Tuning a Helical Minibinder Against an ArsR Family Regulator

The starting design is a 79-residue minibinder that lays two helices across its target, an ArsR family transcriptional regulator from Acetobacteraceae, or possibly one domain of it. Every structure and binding effect described here is a computational prediction, not a measurement.

Target sequence: MKTHITEERRWRILSFLADASGRSLNEDVLLLCFRELGFPTDVVELRHDLDHLERHGCVKLIDYRLEMGRHLFVVRLTAGGLQTWRCERPVSGVAGRKPL

Starting design: MSEEEEELLENQPENAEFLVRRLKRSLRRGKISVDRALELMAILFADFREVRSLTGNDKYVRFFERLIRRFIRFLRRRQ

In silico complex, binder last:
Amino acid sequence: MKTHITEERRWRILSFLADASGRSLNEDVLLLCFRELGFPTDVVELRHDLDHLERHGCVKLIDYRLEMGRHLFVVRLTAGGLQTWRCERPVSGVAGRKPL
Amino acid sequence: MSEEEEELLENQPENAEFLVRRLKRSLRRGKISVDRALELMAILFADFREVRSLTGNDKYVRFFERLIRRFIRFLRRRQ
């Protein structure tokens, strides 16, 4: 049950990125997309998912340091991440088919 | 700042339009309220004021002001 929700959340990250015209979104916009969808998530969960996806070659994370110690994380979909979104490349902890 | 990093930052207006496109779709489908959509727009605007401080460029502020006006116009047409 919890594993399924985590796997769906990670697939949804790839889906948002695939639908973006530049195949990249900053972390704040990703969080707002989940809030719009009504999918419960917070910044800690999102950061952990992004680290997981990067470790498995699905995304690249770029950390821009802003003023006052703030960070802007930008997430870019890789070719491997696109394959994972299409369910062509299995990745542990990511849904293997489109969630409902 | 690298050329790739500069390009990704300059892509921030498209990030905002991506969210607006999702909000419009959800409003058409009755999946969110107008008040909820306006709340998310306010959060988006606040986040992009911080990006302005990184770039020093007023065009992002002007872009978001136009985006908000267009979104308000969209809301009025649906009512």
């Amino acid at each position: 049950m919890k594993t399924h929700i985590t796997e769906e959340r990670r697939w949804r990250i790839l889906s948002f990125l695939a639908d973006a015209s530049g195949r990249s979104l900053n972390e704040d916009v990703l969080l707002l997309c989940f809030r719009e969808l009504g999918f419960p998530t917070d910044v800690v969960e999102l950061r952990h998912d992004l680290d997981h996806l990067e470790r498995h070659g699905c995304v690249k994370l770029i950390d821009y340091r802003l003023e006052m110690g703030r960070h802007l994380f930008v997430v870019r979909l890789t070719a491997g991440g696109l394959q994972t979104w299409r369910c062509e490349r299995p990745v542990s902890g990511v849904a293997g088919r489109k969630p409902l | 700042m690298s050329e790739e990093e500069e390009e990704l930052l300059e892509n921030q207006p498209e990030n905002a339009e991506f969210l607006v496109r999702r909000l419009k779709r959800s409003l058409r489908r009755g999946k969110i309220s107008v008040d909820r959509a306006l709340e998310l727009m306010a959060i988006l605007f606040a986040d992009f004021r911080e990006v302005r401080s990184l770039t020093g460029n007023d065009k992002y502020v002007r872009f978001f002001e136009r985006l908000i006006r267009r979104f308000i116009r969209f809301l009025r047409r649906r009512q």

The binder's first helix runs from the target's strands, where Leu8 rests on Ile62, Tyr64 and Val74, to a helical surface, where Phe18, Leu19, Arg22 and Ser26 meet target residues that include Phe16, Leu32, Cys33 and Glu36. The second helix also covers target Leu32 and continues past Asp28 toward Leu66 and Arg70. Each round mutates the best design so far and is judged against it.

Round 1 tests Ser26Arg, replacing a first-helix serine that hydrogen-bonds to target Glu36. The mutation is predicted to be strongly deleterious and is discarded. No reliable binding mode emerges, so its contacts are unknown. Arginine complements glutamate in charge, but may be too long for a site that serine already reaches.

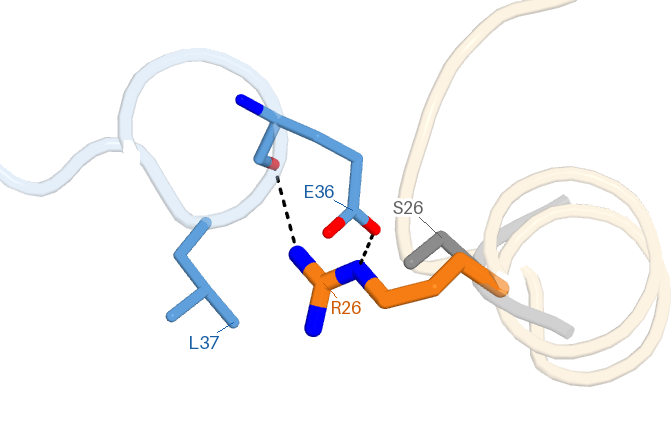
Ser26Arg near target Glu36 and Leu37, with the old side chain in gray, the new one in orange and target residues in blue. Throughout, dashed lines are the polar contacts of just the one model drawn; only those that persist from model to model count as bonds in the text.

Round 2 introduces Ile43His in the second helix, where isoleucine lies against target Leu32. The variant outperforms the start in silico and becomes the best design so far. Histidine keeps the Leu32 contact, while binder Leu44 loosens from Leu32 and Glu50 from target Arg70. These contacts do not explain the gain, though a polar ring may suit the neighborhood of target Arg35.

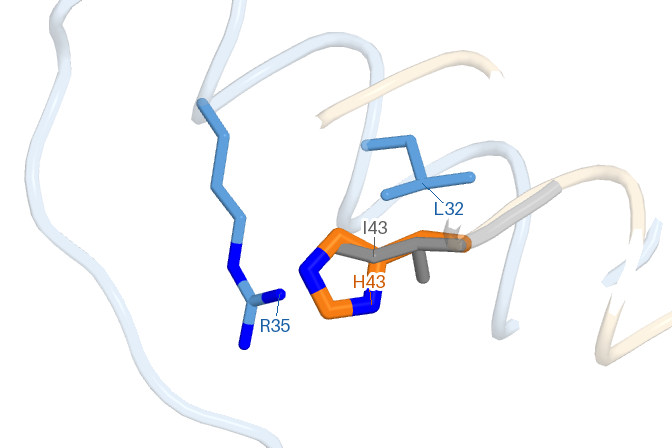
Ile43His with target Leu32 and Arg35.

Round 3 combines Glu4Arg + Leu8Tyr + Arg22Glu. At this stage Glu4 touches target Tyr64, Leu8 touches Tyr64 and Leu72, and Arg22 lies over Phe16 and Cys33 while forming a salt bridge with Glu36. The set is predicted to destabilize the complex severely and is dropped. The binder finds no dependable placement. Repulsion between the new Glu22 and target Glu36 is plausible, but the three effects cannot be separated.

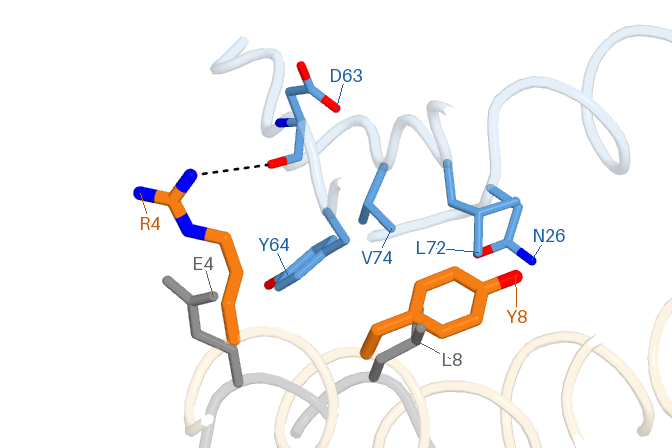
Leu8Tyr and Glu4Arg among target Asn26, Asp63, Tyr64, Leu72 and Val74.

In round 4, Ser53Arg replaces a second-helix serine that hydrogen-bonds to target Glu67. This is expected to hurt, and serine stays. The arginine does form a salt bridge with Glu67, but such a pair may not repay the cost of desolvating its charges and ordering a flexible side chain.

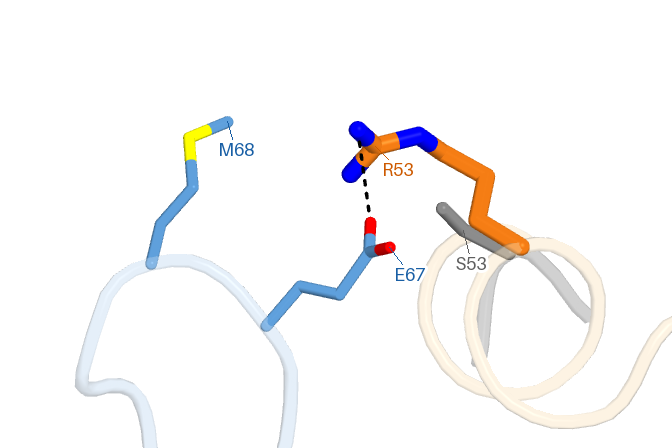
Ser53Arg beside target Glu67 and Met68.

Round 5 pairs Leu44Arg + Leu54Val. Leu44 only grazes target Val29 and Leu32, whereas Leu54 sits against Leu66. The pair underperforms in silico and is set aside. Arg44 leans on Val29, and Val54 still reaches Leu66. A charge beside a nonpolar patch could be responsible, as could valine's poor fit to helical geometry.

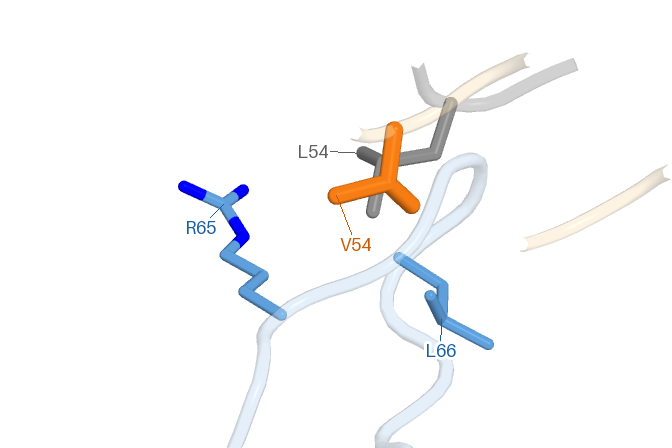
Leu54Val near target Arg65 and Leu66.

Round 6 makes Phe18Tyr, adding a hydroxyl to a ring nestled among target Phe16, Asp19, Ala20, Leu25 and Cys33. The change is predicted to be deleterious, so phenylalanine remains. Tyrosine gains a hydrogen bond to Asp19 but loses contact with Phe16, suggesting that accommodating the hydroxyl disturbs more valuable nonpolar packing.

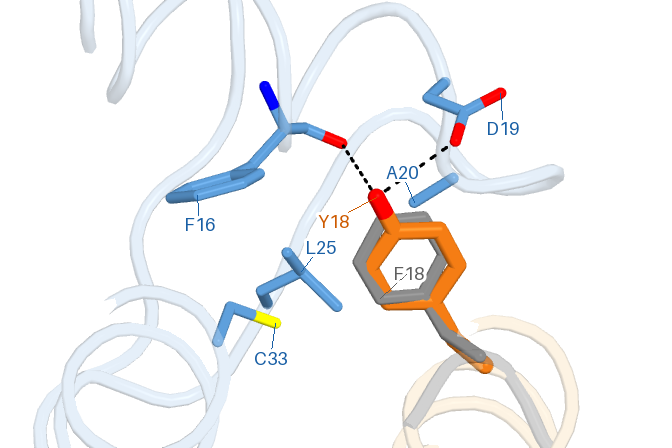
Phe18Tyr surrounded by target Phe16, Asp19, Ala20, Leu25 and Cys33.

Round 7 shortens a first-helix side chain with Asn15Ser. The asparagine touches target Leu25 and Val29 and hydrogen-bonds to the backbone of Asn26. Serine is predicted to stabilize the complex and is carried forward. It keeps the backbone bond and the Val29 contact, and binder Asn11 now bonds to target Ser24 and the Asn26 backbone and touches Val74. Binder Gln12 loses its bond to Asn26, and Arg22 packs less against Glu36. The smaller residue probably lets the helix settle against the target strand.

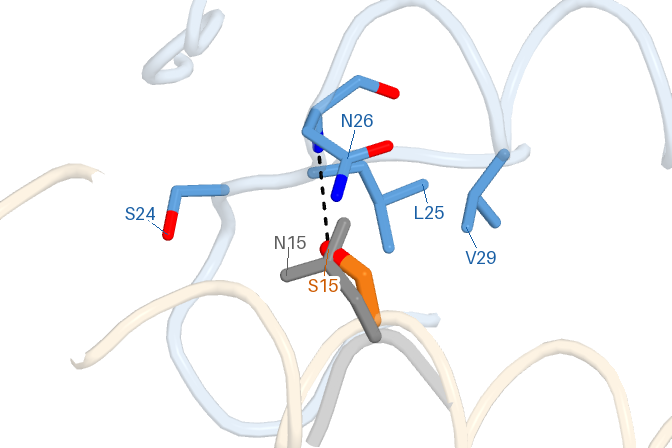
Asn15Ser with target Ser24, Leu25, Asn26 and Val29.

Round 8 tries Ser26Ala, removing the hydroxyl that bonds to target Glu36. This is expected to hurt greatly, and it is rejected. Alanine touches Glu36 but has no side-chain donor, and binder Asn11 loses its bond to the target Asn26 backbone. Together with round 1, this suggests that the position needs both small size and a hydrogen-bond donor.

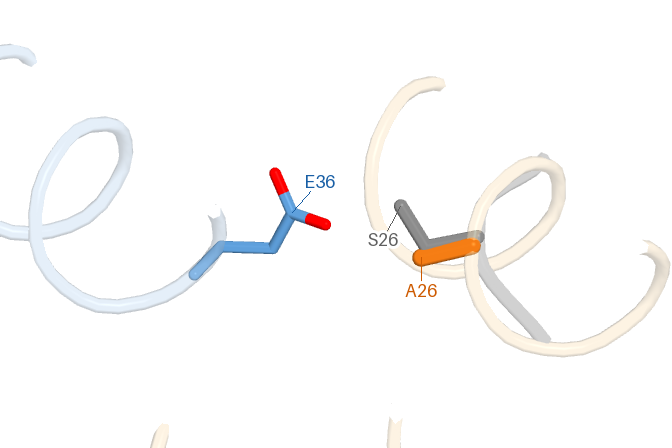
Ser26Ala facing target Glu36.

Round 9 brings Glu5Lys + Arg36Val + His43Asn. Glu5 packs against and hydrogen-bonds to target Tyr64. Binder Arg36 bonds to the backbone of target Arg35, despite their like charges, and His43 here bonds to Arg35 as well as touching Leu32. The variant underperforms badly in silico and is abandoned. Lys5 and Asn43 keep only their packing, Val36 has no stable partner, and Asn11 again loses its backbone bond. The combined loss of hydrogen bonds may explain the result, with no single mutation isolated.

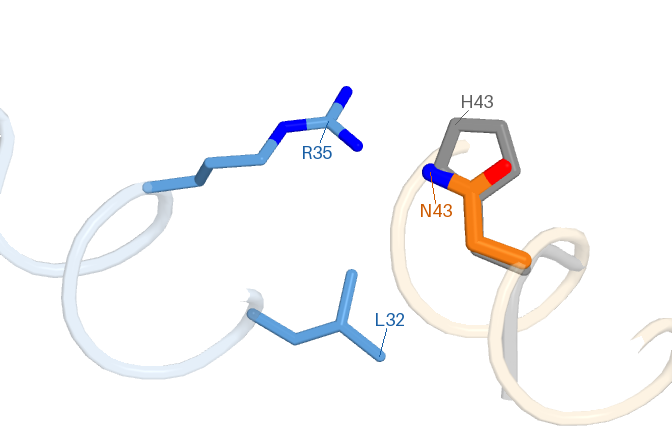
His43Asn next to target Leu32 and Arg35.

Round 10 applies Gln12Leu + Ser53Arg. Gln12 now only brushes target Asn26, and Ser53 has no lasting contact. The combination is predicted to be beneficial, and both mutations are kept. Leu12 rests on Asn26, while Arg53 merely skims Met68. Binder Leu8, Leu19 and Arg22 gain packing on target Ile62, Cys33 and Glu36, respectively, although Leu8 leaves Leu72 and binder Glu7 loses a salt bridge to Arg76. Since Ser53Arg alone underperforms on an earlier design, leucine is the likelier contributor, but it is never tested separately.

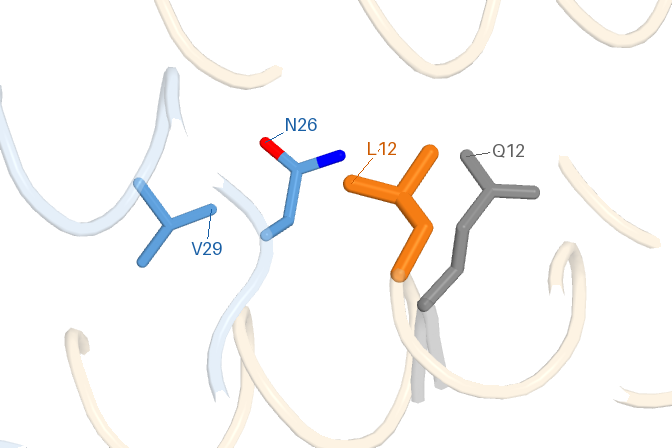
Gln12Leu near target Asn26 and Val29.

Round 11 alters the second helix with Asp47Ser + Glu50Asp + Leu54Ser. Asp47 presses against the like-charged target Asp28, Glu50 hardly reaches Arg70, and Leu54 lies on Leu66. The trio is predicted to stabilize the complex and joins the best design so far. Ser47 hydrogen-bonds to Asp28, Asp50 forms a salt bridge with Arg70, and Ser54 keeps Leu66 while bonding to the Glu67 backbone. Binder Ser15 also gains packing on target Leu25 and Asn26. Relieved repulsion and better polar pairing probably share the credit.

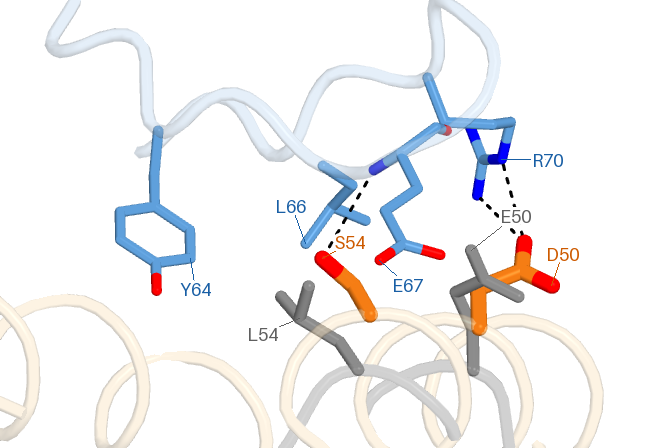
Leu54Ser and Glu50Asp with target Tyr64, Leu66, Glu67 and Arg70.

Round 12 examines Arg22Phe, replacing the arginine that packs against target Phe16, Cys33 and Glu36 and pairs with the Glu36 charge. The prediction is strongly deleterious, and arginine is retained. Phenylalanine touches Cys33, Glu36 and Leu37 but gives up Phe16 and the salt bridge. Contacts shift along the helix, with binder Leu19 leaving target Leu32. As round 3 also hints, the site seems to need a long, positively charged side chain.

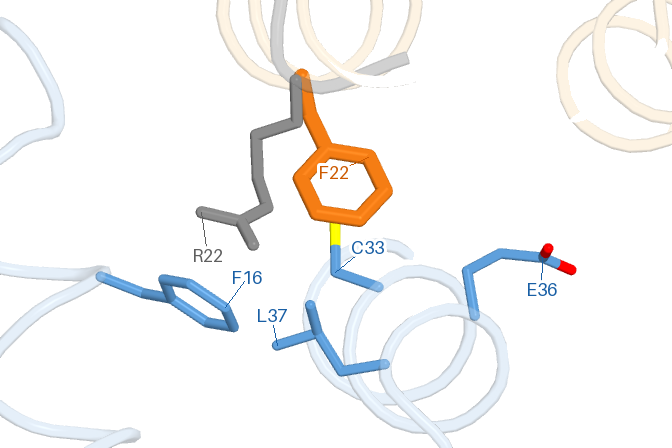
Arg22Phe among target Phe16, Cys33, Glu36 and Leu37.

In round 13, Leu40Tyr enlarges a second-helix residue lying across target Arg35 and Glu36. It is predicted to be neutral and is not adopted. Tyrosine additionally reaches Leu32, but binder Arg36 loses its bond to the Arg35 backbone and Asn11 rearranges its bonding to target Asn26. Gains and losses may cancel.

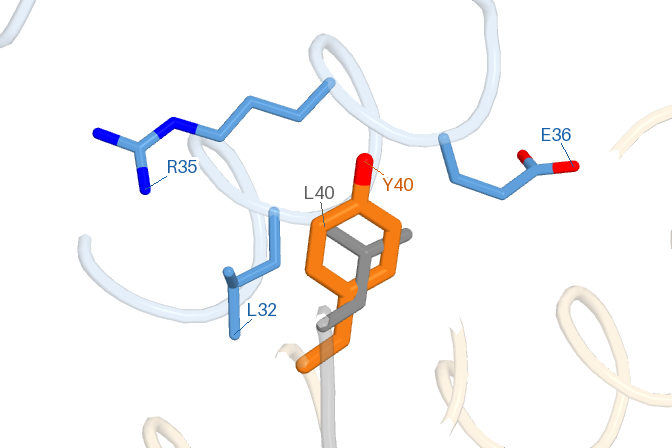
Leu40Tyr over target Leu32, Arg35 and Glu36.

Round 14 reverses a charge with Glu5Arg, where glutamate rests against target Tyr64. The variant performs about equally in silico, so glutamate stays. Arginine keeps the packing and adds a hydrogen bond to Tyr64. Charge appears to matter little at this end of the interface.

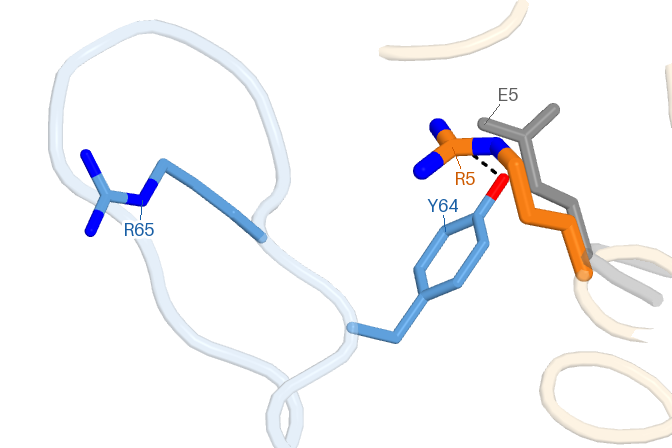
Glu5Arg beside target Tyr64 and Arg65.

Round 15 substitutes Leu40Ile, again at the leucine covering target Arg35 and Glu36. It is expected neither to help nor to hurt, and leucine remains. Isoleucine adds contact with Leu32, and binder Leu19 reaches target Val29. Position 40 seems to accept nonpolar bulk in several shapes.

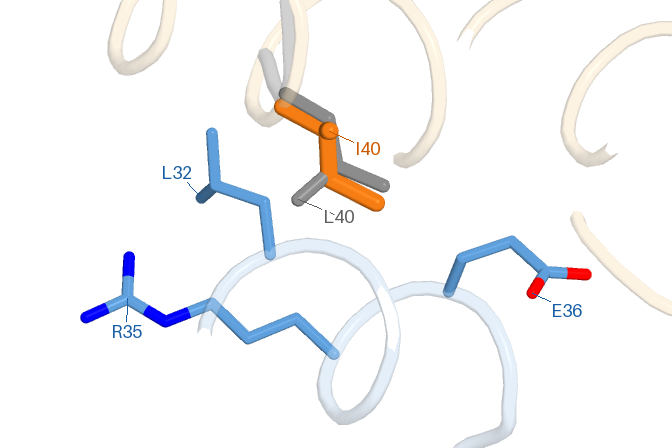
Leu40Ile against target Leu32, Arg35 and Glu36.

Round 16 joins Arg36Asn + Asp50Val, replacing the residues that bond to the target Arg35 backbone and pair with Arg70, respectively. The predicted effect is neutral, and neither is kept. Asn36 makes no persistent contact, and Val50 simply leans on Arg70. Neither polar interaction appears essential, although opposing effects could be hidden within the pair.

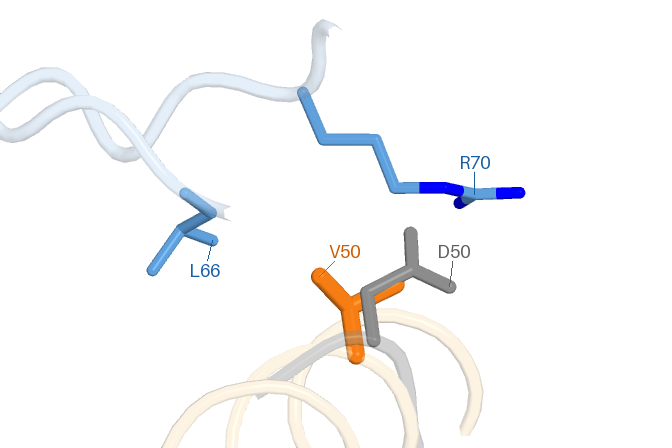
Asp50Val near target Leu66 and Arg70.

Round 17 lengthens the serine bonded to target Asp28 through Ser47Gln. The complex is predicted to be about as stable as before, and serine is retained. Glutamine packs against Asp28 without the hydrogen bond. Binder Val51 gains target Leu66, while Leu12 and Ser15 slip off Asn26. Avoiding a negative charge here may matter more than the bond itself.

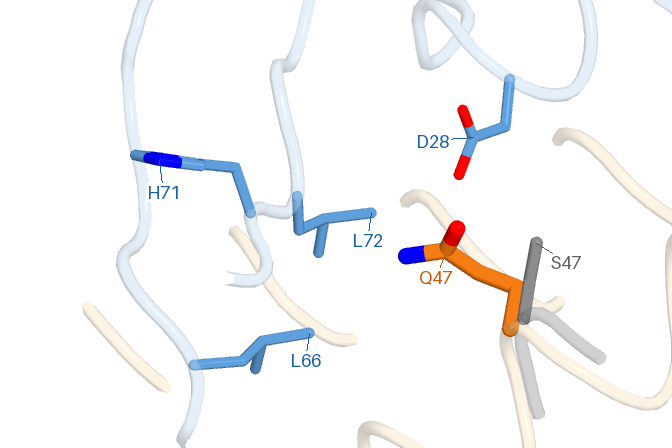
Ser47Gln with target Asp28, Leu66, His71 and Leu72.

Round 18 tests Leu8Trp, where leucine sits on target Ile62, Tyr64 and Val74. The mutation is predicted to destabilize the complex and is discarded. Tryptophan exchanges Ile62 for Leu72. Binder Glu7 regains its salt bridge to target Arg76, but Leu9 leaves Tyr64 and Ser15 leaves Leu25. The large ring probably displaces the helix, which would also fit the Leu8Tyr variant of round 3.

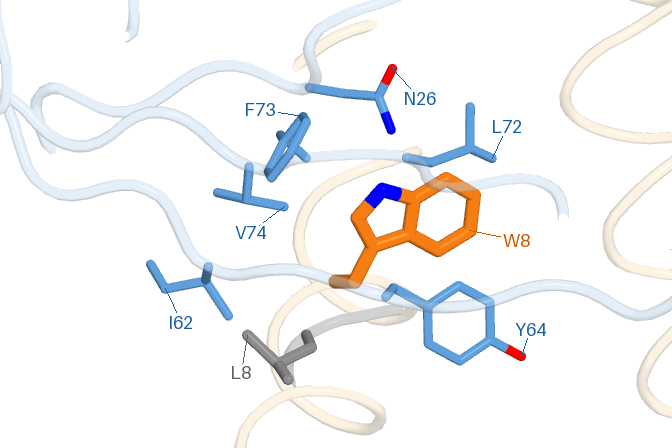
Leu8Trp among target Asn26, Ile62, Tyr64, Leu72, Phe73 and Val74.

Round 19 combines Glu5Lys + Leu9Glu + Leu19Met. Glu5 and Leu9 both touch target Tyr64, and Leu19 covers Leu32 and Cys33. The set underperforms in silico and is not kept. Met19 extends its contacts to Val29 and Glu36, but Lys5 only grazes Tyr64 and Glu9 has no steady partner. Binder Asn11 and Leu12 also lose interactions with target Asn26. Weaker cover of Tyr64 is a plausible cause, though methionine may contribute.

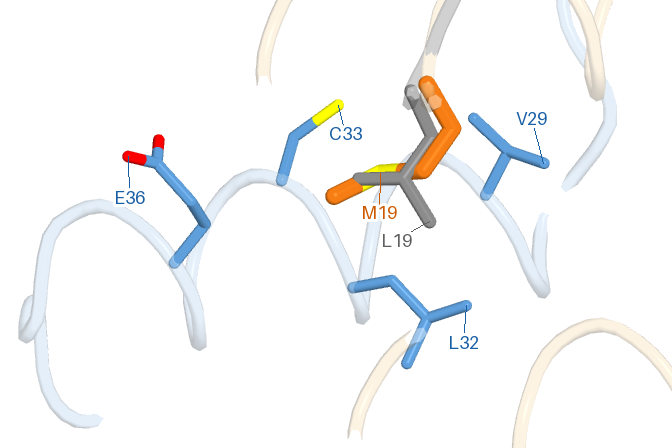
Leu19Met with target Val29, Leu32, Cys33 and Glu36.

The best design overall is the one from round 11, carrying Gln12Leu + Asn15Ser + Ile43His + Asp47Ser + Glu50Asp + Ser53Arg + Leu54Ser. It far outperforms the start in silico, and its interface is modelled with confidence.

Final design: MSEEEEELLENLPESAEFLVRRLKRSLRRGKISVDRALELMAHLFASFRDVRRSTGNDKYVRFFERLIRRFIRFLRRRQ

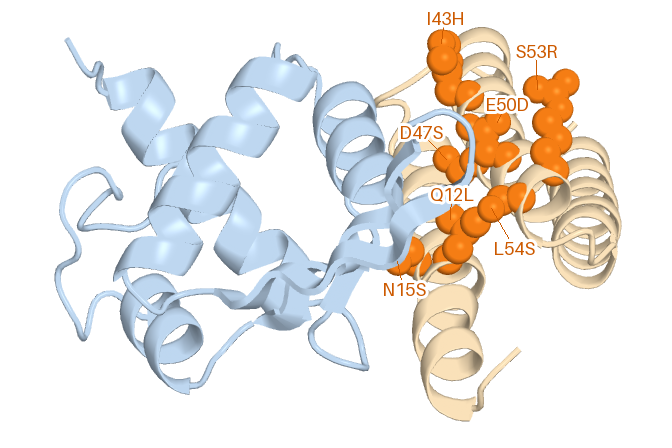
The whole final complex, with the target in pale blue, the binder in pale orange and side chains that differ from the start as orange spheres.

The predictions favor a binder whose first helix carries the interface. Target Glu36 is best met by a long positive side chain at binder position 22 and a small hydrogen-bond donor at 26. Phenylalanine at 18 suits the patch around target Phe16, Leu25 and Cys33, with Leu19 alongside. Serine at 15, flanked by Asn11 and Leu12, fits the strand around target Asn26, and leucine at 8, probably aided by Leu9, suits the Tyr64 surface.

On the second helix, the predictions favor histidine at 43 against target Leu32, an uncharged polar residue at 47 facing Asp28 and, less certainly, serine at 54 near the Glu67 backbone. Positions 5 and 40 tolerate variation, as 36 and 50 appear to. The changes to avoid are a bulky ring at 8, a hydroxyl on the ring at 18, loss of the charge at 22, and lengthening the serine at 26 to arginine or removing its hydroxyl. A new hydrogen bond or salt bridge does not by itself promise better predicted binding, especially when it costs existing packing.